Fitting a minibinder to a carboxypeptidase regulatory-like domain

A protein surface that mixes greasy side chains, charges and exposed backbone poses a problem of chemical matching. A partner must cover the nonpolar groups while replacing the hydrogen bonds that any buried polar group once made with water. The site considered here, on a carboxypeptidase regulatory-like domain-containing protein from Gemmatimonas, presents such a mixture across strands, loops and a short helix. All structures and binding outcomes below are model predictions, and none comes from an experiment.

The target sequence is: MKAAAGLALLMGGCDMANCVAMPCPLPIAVEGVVTNAAGGPLPGLFVDVVAPFTTRVSCDATTGRCVVPGNAGNYTLRFGATGYQTVERSVSVARVRATTDCGCDAATTQQVSLTLVPL

The starting binder, a 68-residue minibinder, is: VKLEINIYKNQYGTVLELREDGVAVFYAFNYKGTWLVIYPDENGKWSVVMVSKEEAIKMLKEYIKERQ

Co-folded model of the target and the binder:
């Protein structure tokens, strides 16, 4: 099973593995609202994280809401939908360090709002 | 294969975690009224989907069933 290694990379919230009692939830790195030019839904809306890791997020096509979990870092995101041009954005997500040894690091969630243009 | 379900709360709400042999392999948690499910796809790559709570629980049950 290779799933464990990839998910562990996404779950880096506990600082020194000495946090015995509390699993750390993955922070939210980016929150986006992505619509067509009329403010309406986009079929098959997704965002691909290209950096700092590789994953695809299937967004809520009805609301245009995309939520990208991840640790702080420098993100390269590609937004797309069926029949629309792909848009790439670079986003810097700052870390909020835990103030205790067993606290969980957080991320300063970045907000992204954009519209996609038909192919 | 040893499957353990952990249920706990974070600042957003309830987190459902599945561990396989001590390592987390599936997450489902609420973020601002939408549930995020993080799981490996058929190729072993991580995917994130935004679903209802009911669908997240269904996905967890189906994932467990496929592995035992």
């Amino acid at each position: 099973m290779k799933a464990a290694a990839g998910l562990a990379l996404l779950m880096g919230g506990c600082d020194m593995a000495n946090c015995v009692a509390m699993p750390c939830p993955l922070p939210i790195a980016v929150e986006g609202v992505v619509t067509n030019a009329a403010g309406g839904p986009l079929p098959g809306l997704f965002v691909d994280v290209v950096a700092p890791f590789t994953t695809r997020v299937s967004c809520d096509a009805t609301t245009g809401r995309c939520v990208v979990p991840g640790n702080a870092g420098n993100y390269t995101l590609r937004f797309g939908a069926t029949g629309y041009q792909t848009v790439e954005r670079s986003v810097s997500v700052a870390r909020v360090r835990a103030t205790t040894d067993c606290g969980c690091d957080a991320a300063t969630t970045q907000q992204v709002s954009l519209t996609l243009v038909p192919l | 294969v040893k499957l353990e379900i952990n249920i706990y709360k974070n600042q957003y709400g309830t987190v459902l975690e599945l561990r396989e042999d001590g390592v987390a392999v599936f997450y489902a948690f609420n973020y601002k009224g939408t549930w995020l499910v993080i799981y490996p796809d058929e190729n072993g790559k991580w995917s994130v989907v935004m679903v209802s709570k009911e669908e997240a629980i269904k996905m967890l049950k189906e994932y467990i069933k496929e592995r035992q």

Each candidate is made from the parent, the best design up to that point, and is compared with it. Mutations always refer to the binder and are carried forward only when they improve on the parent.

With Y8Q, in the first strand, the binder is predicted to perform like the parent. The tyrosine rests against target P23, whereas the glutamine finds no lasting partner. That ring contact appears to be worth little here, and the parent is unchanged.

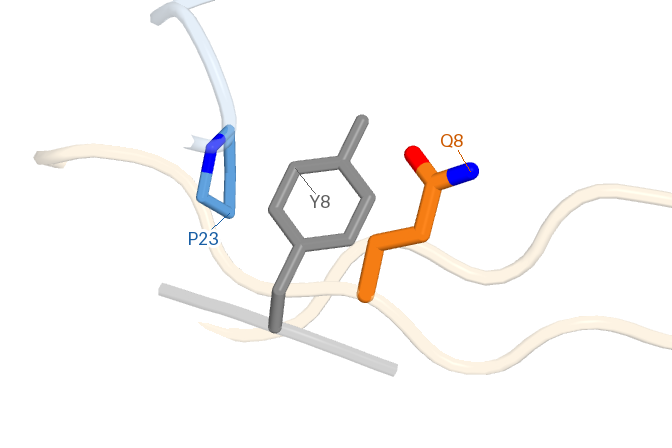
Y8Q near target P23, with the old side chain in gray, the new one in orange and target residues in blue. Here and below, any dashes link polar atoms that lie close in one sampled model; some don't hold up in repeat predictions, and the text doesn't count them.

If the binder takes on Y31M, its engagement with the target will likely be impaired. In the parent, this third-strand tyrosine lies against target I28, E31 and V67, hydrogen-bonds to target E31, and uses its backbone to bond with target R65. The candidate cannot be placed reliably on the target. Methionine is nonpolar but has neither a flat ring nor a hydroxyl, and either loss could matter.

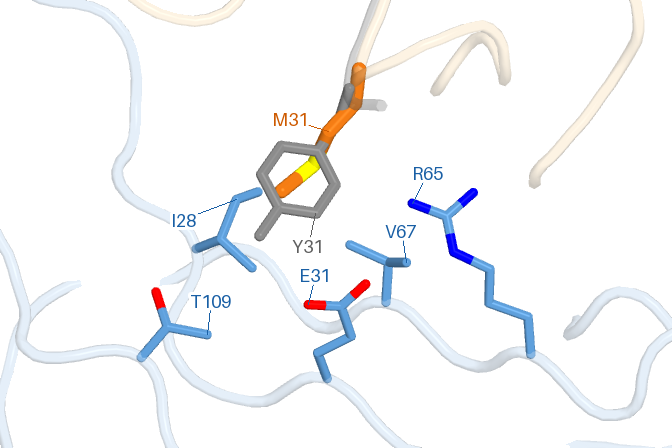
Y31M, overlaid on the parent's pose, with target I28, E31, R65 and V67.

V48E leaves the design a weaker predicted binder, with no dependable bound arrangement. Binder V48, in the fifth strand, pairs its backbone with target R56 and S58 while its side chain meets target V57 and P69. Glutamate would bring a charge into this nonpolar spot, probably at a cost in lost hydration.

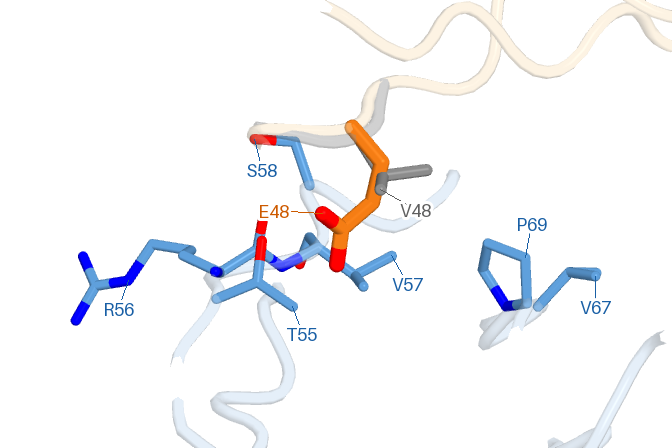
V48E, overlaid on the parent's pose, with target R56, V57, S58 and P69.

A24N, in the third strand, has no clear effect on predicted binding. The alanine only grazes target A4 and L7, and the asparagine does the same while also brushing target M11. Binder Y27 loses target L7 and binder W46 loses target A3 without evident penalty, which suggests that these contacts contribute little at this stage.

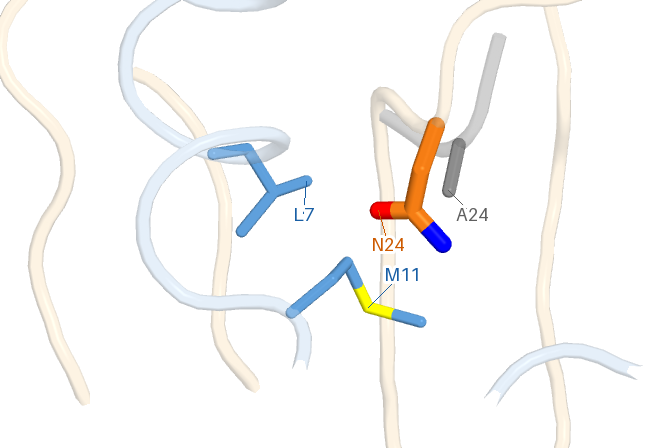
A24N beside target L7 and M11.

The W46S variant is likely to bind the target more avidly than the parent, and it becomes the new parent. The fifth-strand tryptophan touches target A3, A4 and L7, with hydrogen bonds to the A3 backbone and, through its own backbone, to target T55. Serine keeps that last bond, adds a side-chain bond to target T55 and pairs its backbone with target R56. Although binder Y27 loses target L7, the smaller residue seems to let the two strands join more fully.

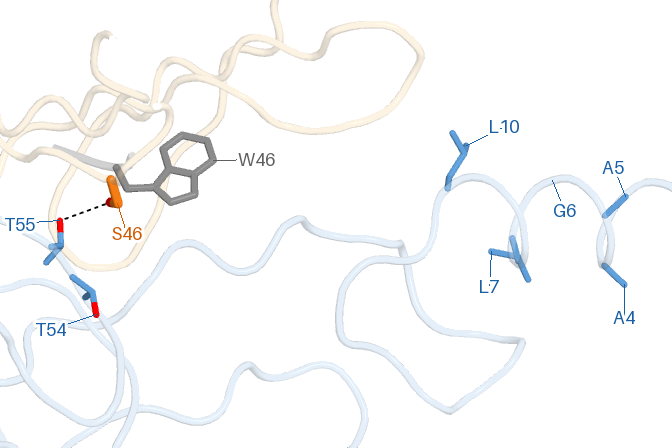
W46S with target A4, L7, T54 and T55.

The first-strand mutation N10A is predicted to outperform the parent and is carried forward. Both asparagine and alanine touch target P25, so the visible changes lie elsewhere. Binder Y8 now contacts target C24 and bonds to its backbone, and binder Y12 bonds to the backbone of target L26, while binder S46 gives up its side-chain bond to target T55. Trimming the amide may let the target loop settle closer.

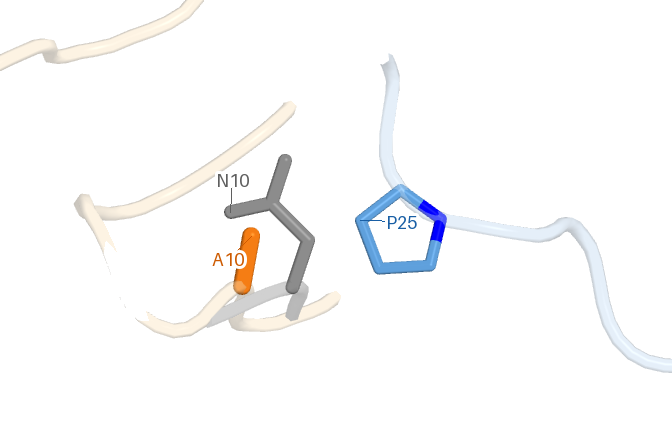
N10A against target P25.

With Y31L, engagement is expected to be severely impaired. The candidate has no trustworthy pose to replace the tyrosine's fit among target I28, E31 and V67. Leucine, like methionine, offers only a nonpolar surface, so the site appears to need the ring, the hydroxyl that can bond to target E31, or both.

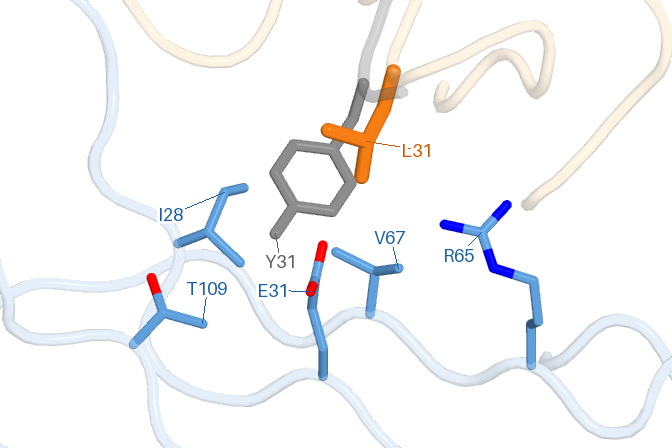
Y31L with target I28, E31, R65 and V67.

L36Q makes for a far weaker predicted binder. The fourth-strand leucine covers target V67, and with glutamine the model finds no convincing complex. An amide facing a valine has no hydrogen-bonding partner there, which plausibly makes it costly to bury.

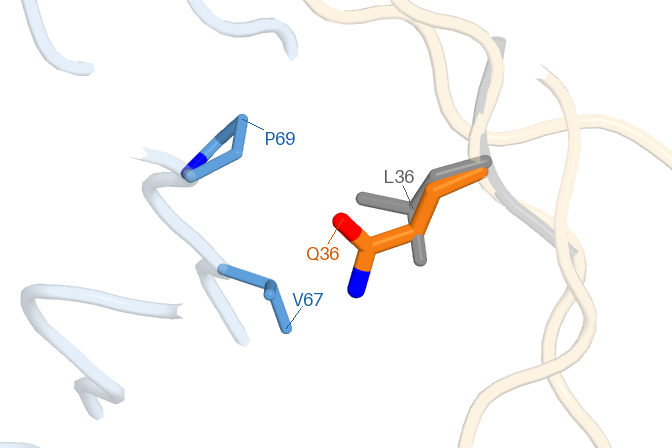
L36Q, overlaid on the parent's pose, with target V67 and P69.

The loop mutation Y12I is strongly unfavorable in the prediction. The tyrosine lies against target L26 and I28 and bonds to the L26 backbone, but isoleucine retains only the I28 contact. Binder Y8 also loses target C24 and P25, and a new contact between binder L36 and target P69 does not compensate. The tyrosine probably anchors this whole stretch of target loop.

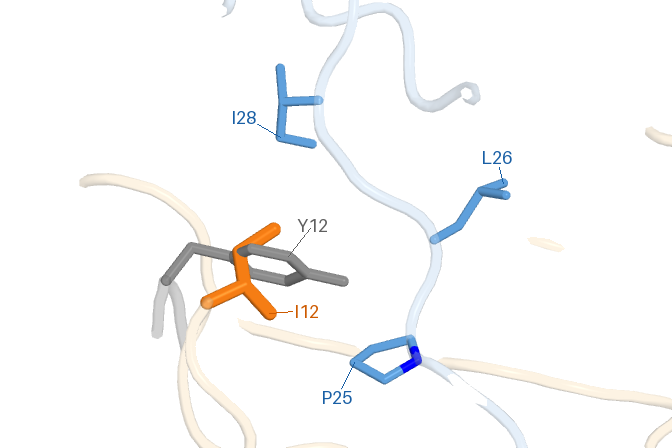
Y12I with target P25, L26 and I28.

The M50A variant is likely to bind much less avidly than the parent. The fifth-strand methionine reaches across target D60, R65, C66 and V67. Alanine touches target C59 and D60 and pairs its backbone with target S58, and binder K32 and S46 gain backbone bonds. These gains apparently cannot replace a long side chain that fills the space toward target C66 and V67.

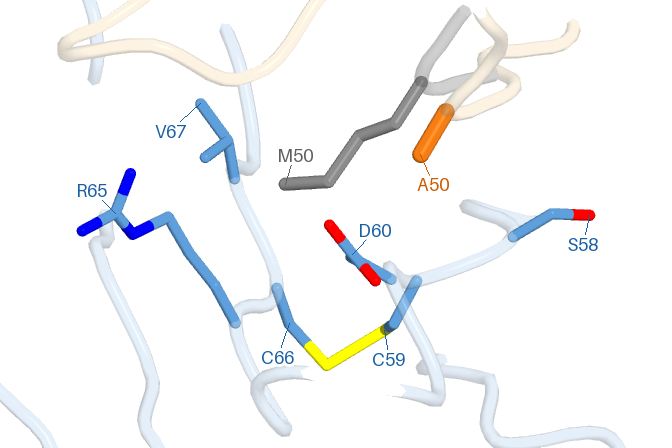
M50A with target S58, C59, D60, C66 and V67.

Carrying V25L and M50D together, the binder is predicted to underperform the parent by a wide margin, and its placement becomes uncertain. Binder V25, in the third strand, only skims target A4 and L7. Aspartate at position 50 removes methionine's reach and would put a negative charge near target D60. The alanine result makes this the likelier cause, but the two mutations are not separated.

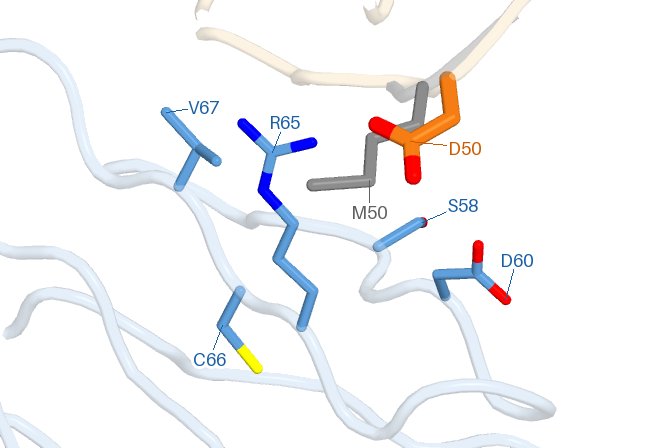
M50D with target D60, R65, C66 and V67.

If the binder takes on F29M, its engagement will likely be preserved. The third-strand phenylalanine touches target L26, I28 and P69, while methionine keeps only L26. This position seems less dependent on its ring than the nearby binder Y31, but with no gain, phenylalanine stays.

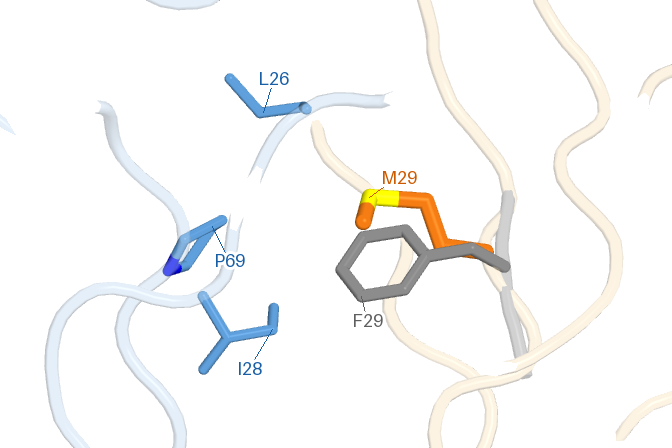
F29M with target L26, I28 and P69.

T34S, in the fourth strand, yields an equally good predicted binder and is not retained. Threonine hydrogen-bonds to target R65, whereas serine holds no consistent contact, and binder K32 comes to lie against target E31. The lost bond may matter little because water can readily satisfy an arginine at the surface.

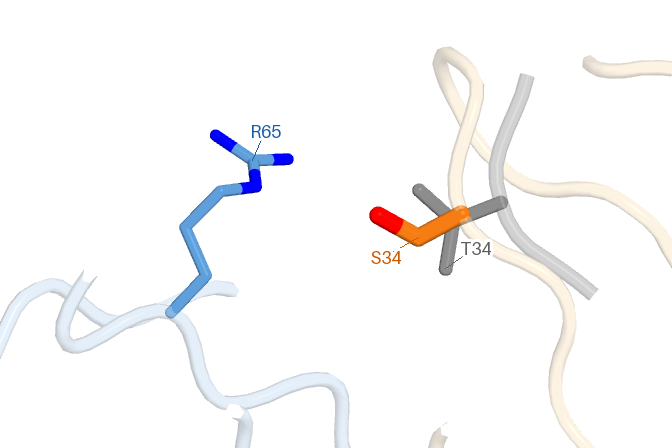
T34S near target R65.

L36V is computed to be favorable and joins the parent. Valine covers target V67 just as leucine does. Binder K32 and S46 gain backbone bonds to target R65 and T55, respectively, and binder V49 meets target S58, while binder Y8 loses its bond to target C24, binder M50 leaves target R65 and binder S46 no longer presses against T55. Unlike glutamine, valine keeps the position nonpolar, and its compact, strand-favoring shape may seat the sheet better.

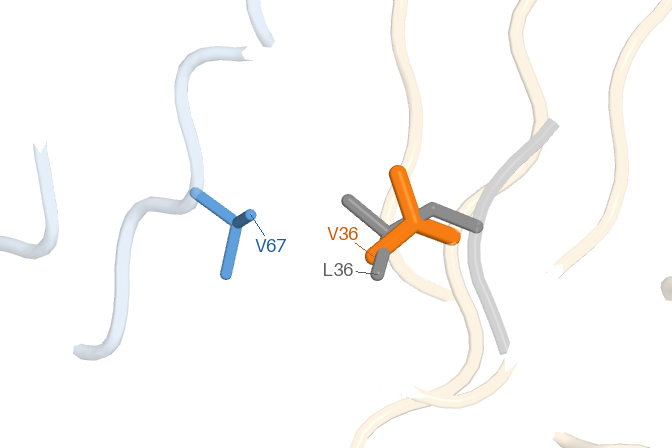
L36V against target V67.

The V48Y variant is likely to bind far less avidly than the parent, and no reliable pose emerges. A tyrosine may be too large for the space by target V57 and P69, where crowding would disturb the backbone pairing with target R56 and S58. Together with the glutamate result, this points to a need for a small nonpolar residue.

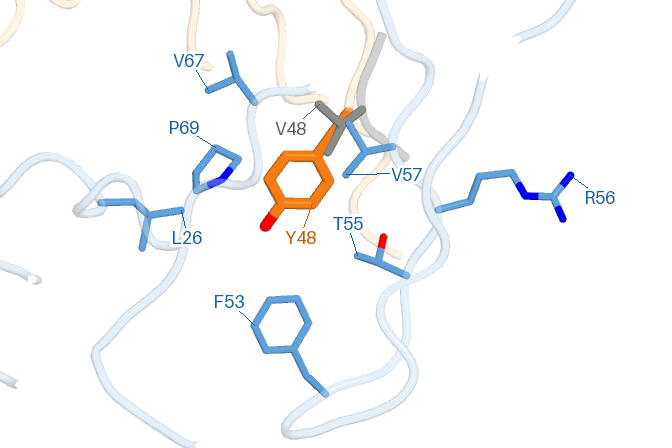
V48Y with target R56, V57, V67 and P69.

With Y8Q and P40L combined, the binder is predicted to outperform the parent, and both are carried forward. Position 8 trades ring contacts with target P23 and P25 for a hydrogen bond to the backbone of target L26. In the fourth strand, a proline with no persistent contact becomes a leucine that meets target L7. Binder A24 now pairs its backbone with target L7, binder Y27 regains that residue and binder I38 reaches target M11, so the target helix appears better held. Y8Q alone is neutral in an earlier parent, but neither mutation is tried alone in this one, and the credit remains with the pair.

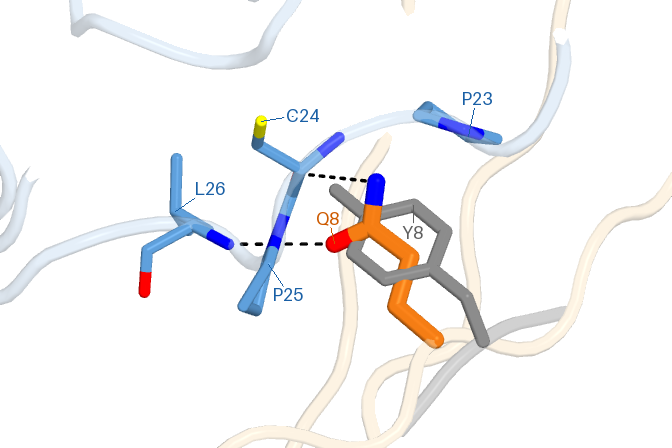
Y8Q with target P23, C24, P25 and L26.

A24M is expected to impair engagement greatly. The alanine now sits against target A8 as well as bonding to the L7 backbone, whereas methionine only brushes target L7 and the binder shifts. Binder Q8 and Y12 lose their bonds to target L26 and instead touch target P23 and P25, and binder Y27 loses target L7. A position that tolerates asparagine while loosely engaged seems to have little spare room once the helix lies close.

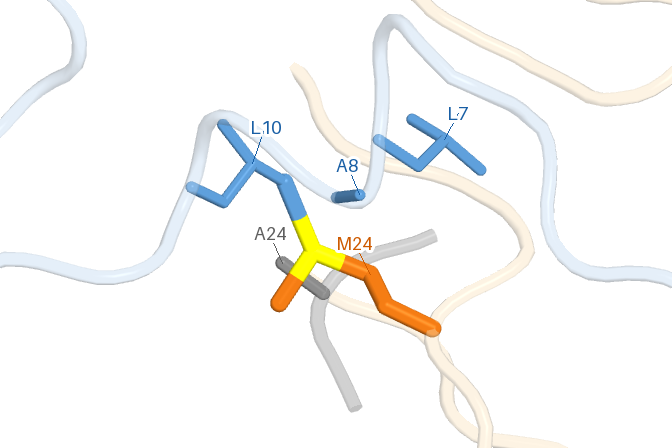
A24M with target L7, A8 and L10.

E17N leaves the design a much weaker predicted binder. The second-strand glutamate has no regular target partner, and asparagine makes only a glancing contact with target P23. Binder Q8 switches its bond from the backbone of target L26 to that of P23, and binder R19 and Y27 pick up target P23 and P25, respectively. Binder F29 loses target L26, and binder K32 loses its backbone bond to target R65. The contacts at position 17 do not explain so large an effect.

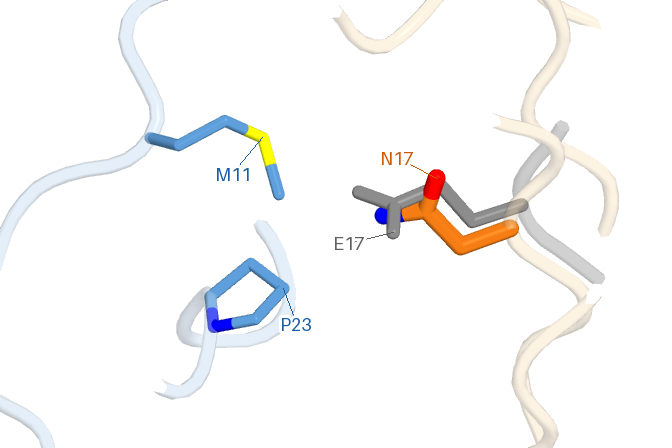
E17N with target M11 and P23.

The best design carries Y8Q, N10A, L36V, P40L and W46S. It has a confidently modelled interface and is predicted to bind far better than the starting binder.

Its sequence is: VKLEINIQKAQYGTVLELREDGVAVFYAFNYKGTWVVIYLDENGKSSVVMVSKEEAIKMLKEYIKERQ

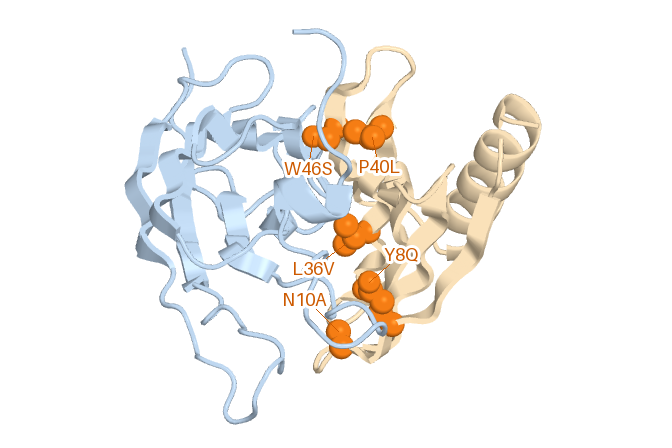
The final complex, with the target in pale blue, the binder in pale orange and the side chains that differ from the start as orange spheres.

For this target, the predictions favor a binder strand that pairs with the backbone of target R56 and S58, using a small polar residue at position 46, a small nonpolar one at 48 and a long nonpolar one at 50. They favor valine at 36 over target V67, and tyrosines at 12 and 31, where ring contact comes with a hydrogen bond to target L26 or E31. Alanine suits position 10 beside the target loop and position 24 beside the helix. Binder Q8 and L40 are supported as a pair, and binder K32 and R19 form modelled salt bridges with target E31 and D15, though these go untested. Positions 29 and 34 tolerate the modest changes tried.

The predictions disfavor charge or bulk at binder position 48, a polar amide at 36, shortening at 50, aliphatic replacements for either anchoring tyrosine, and a long side chain at 24 once the helix is engaged. They also favor keeping binder E17, which shows that a residue can matter without steadily touching the target.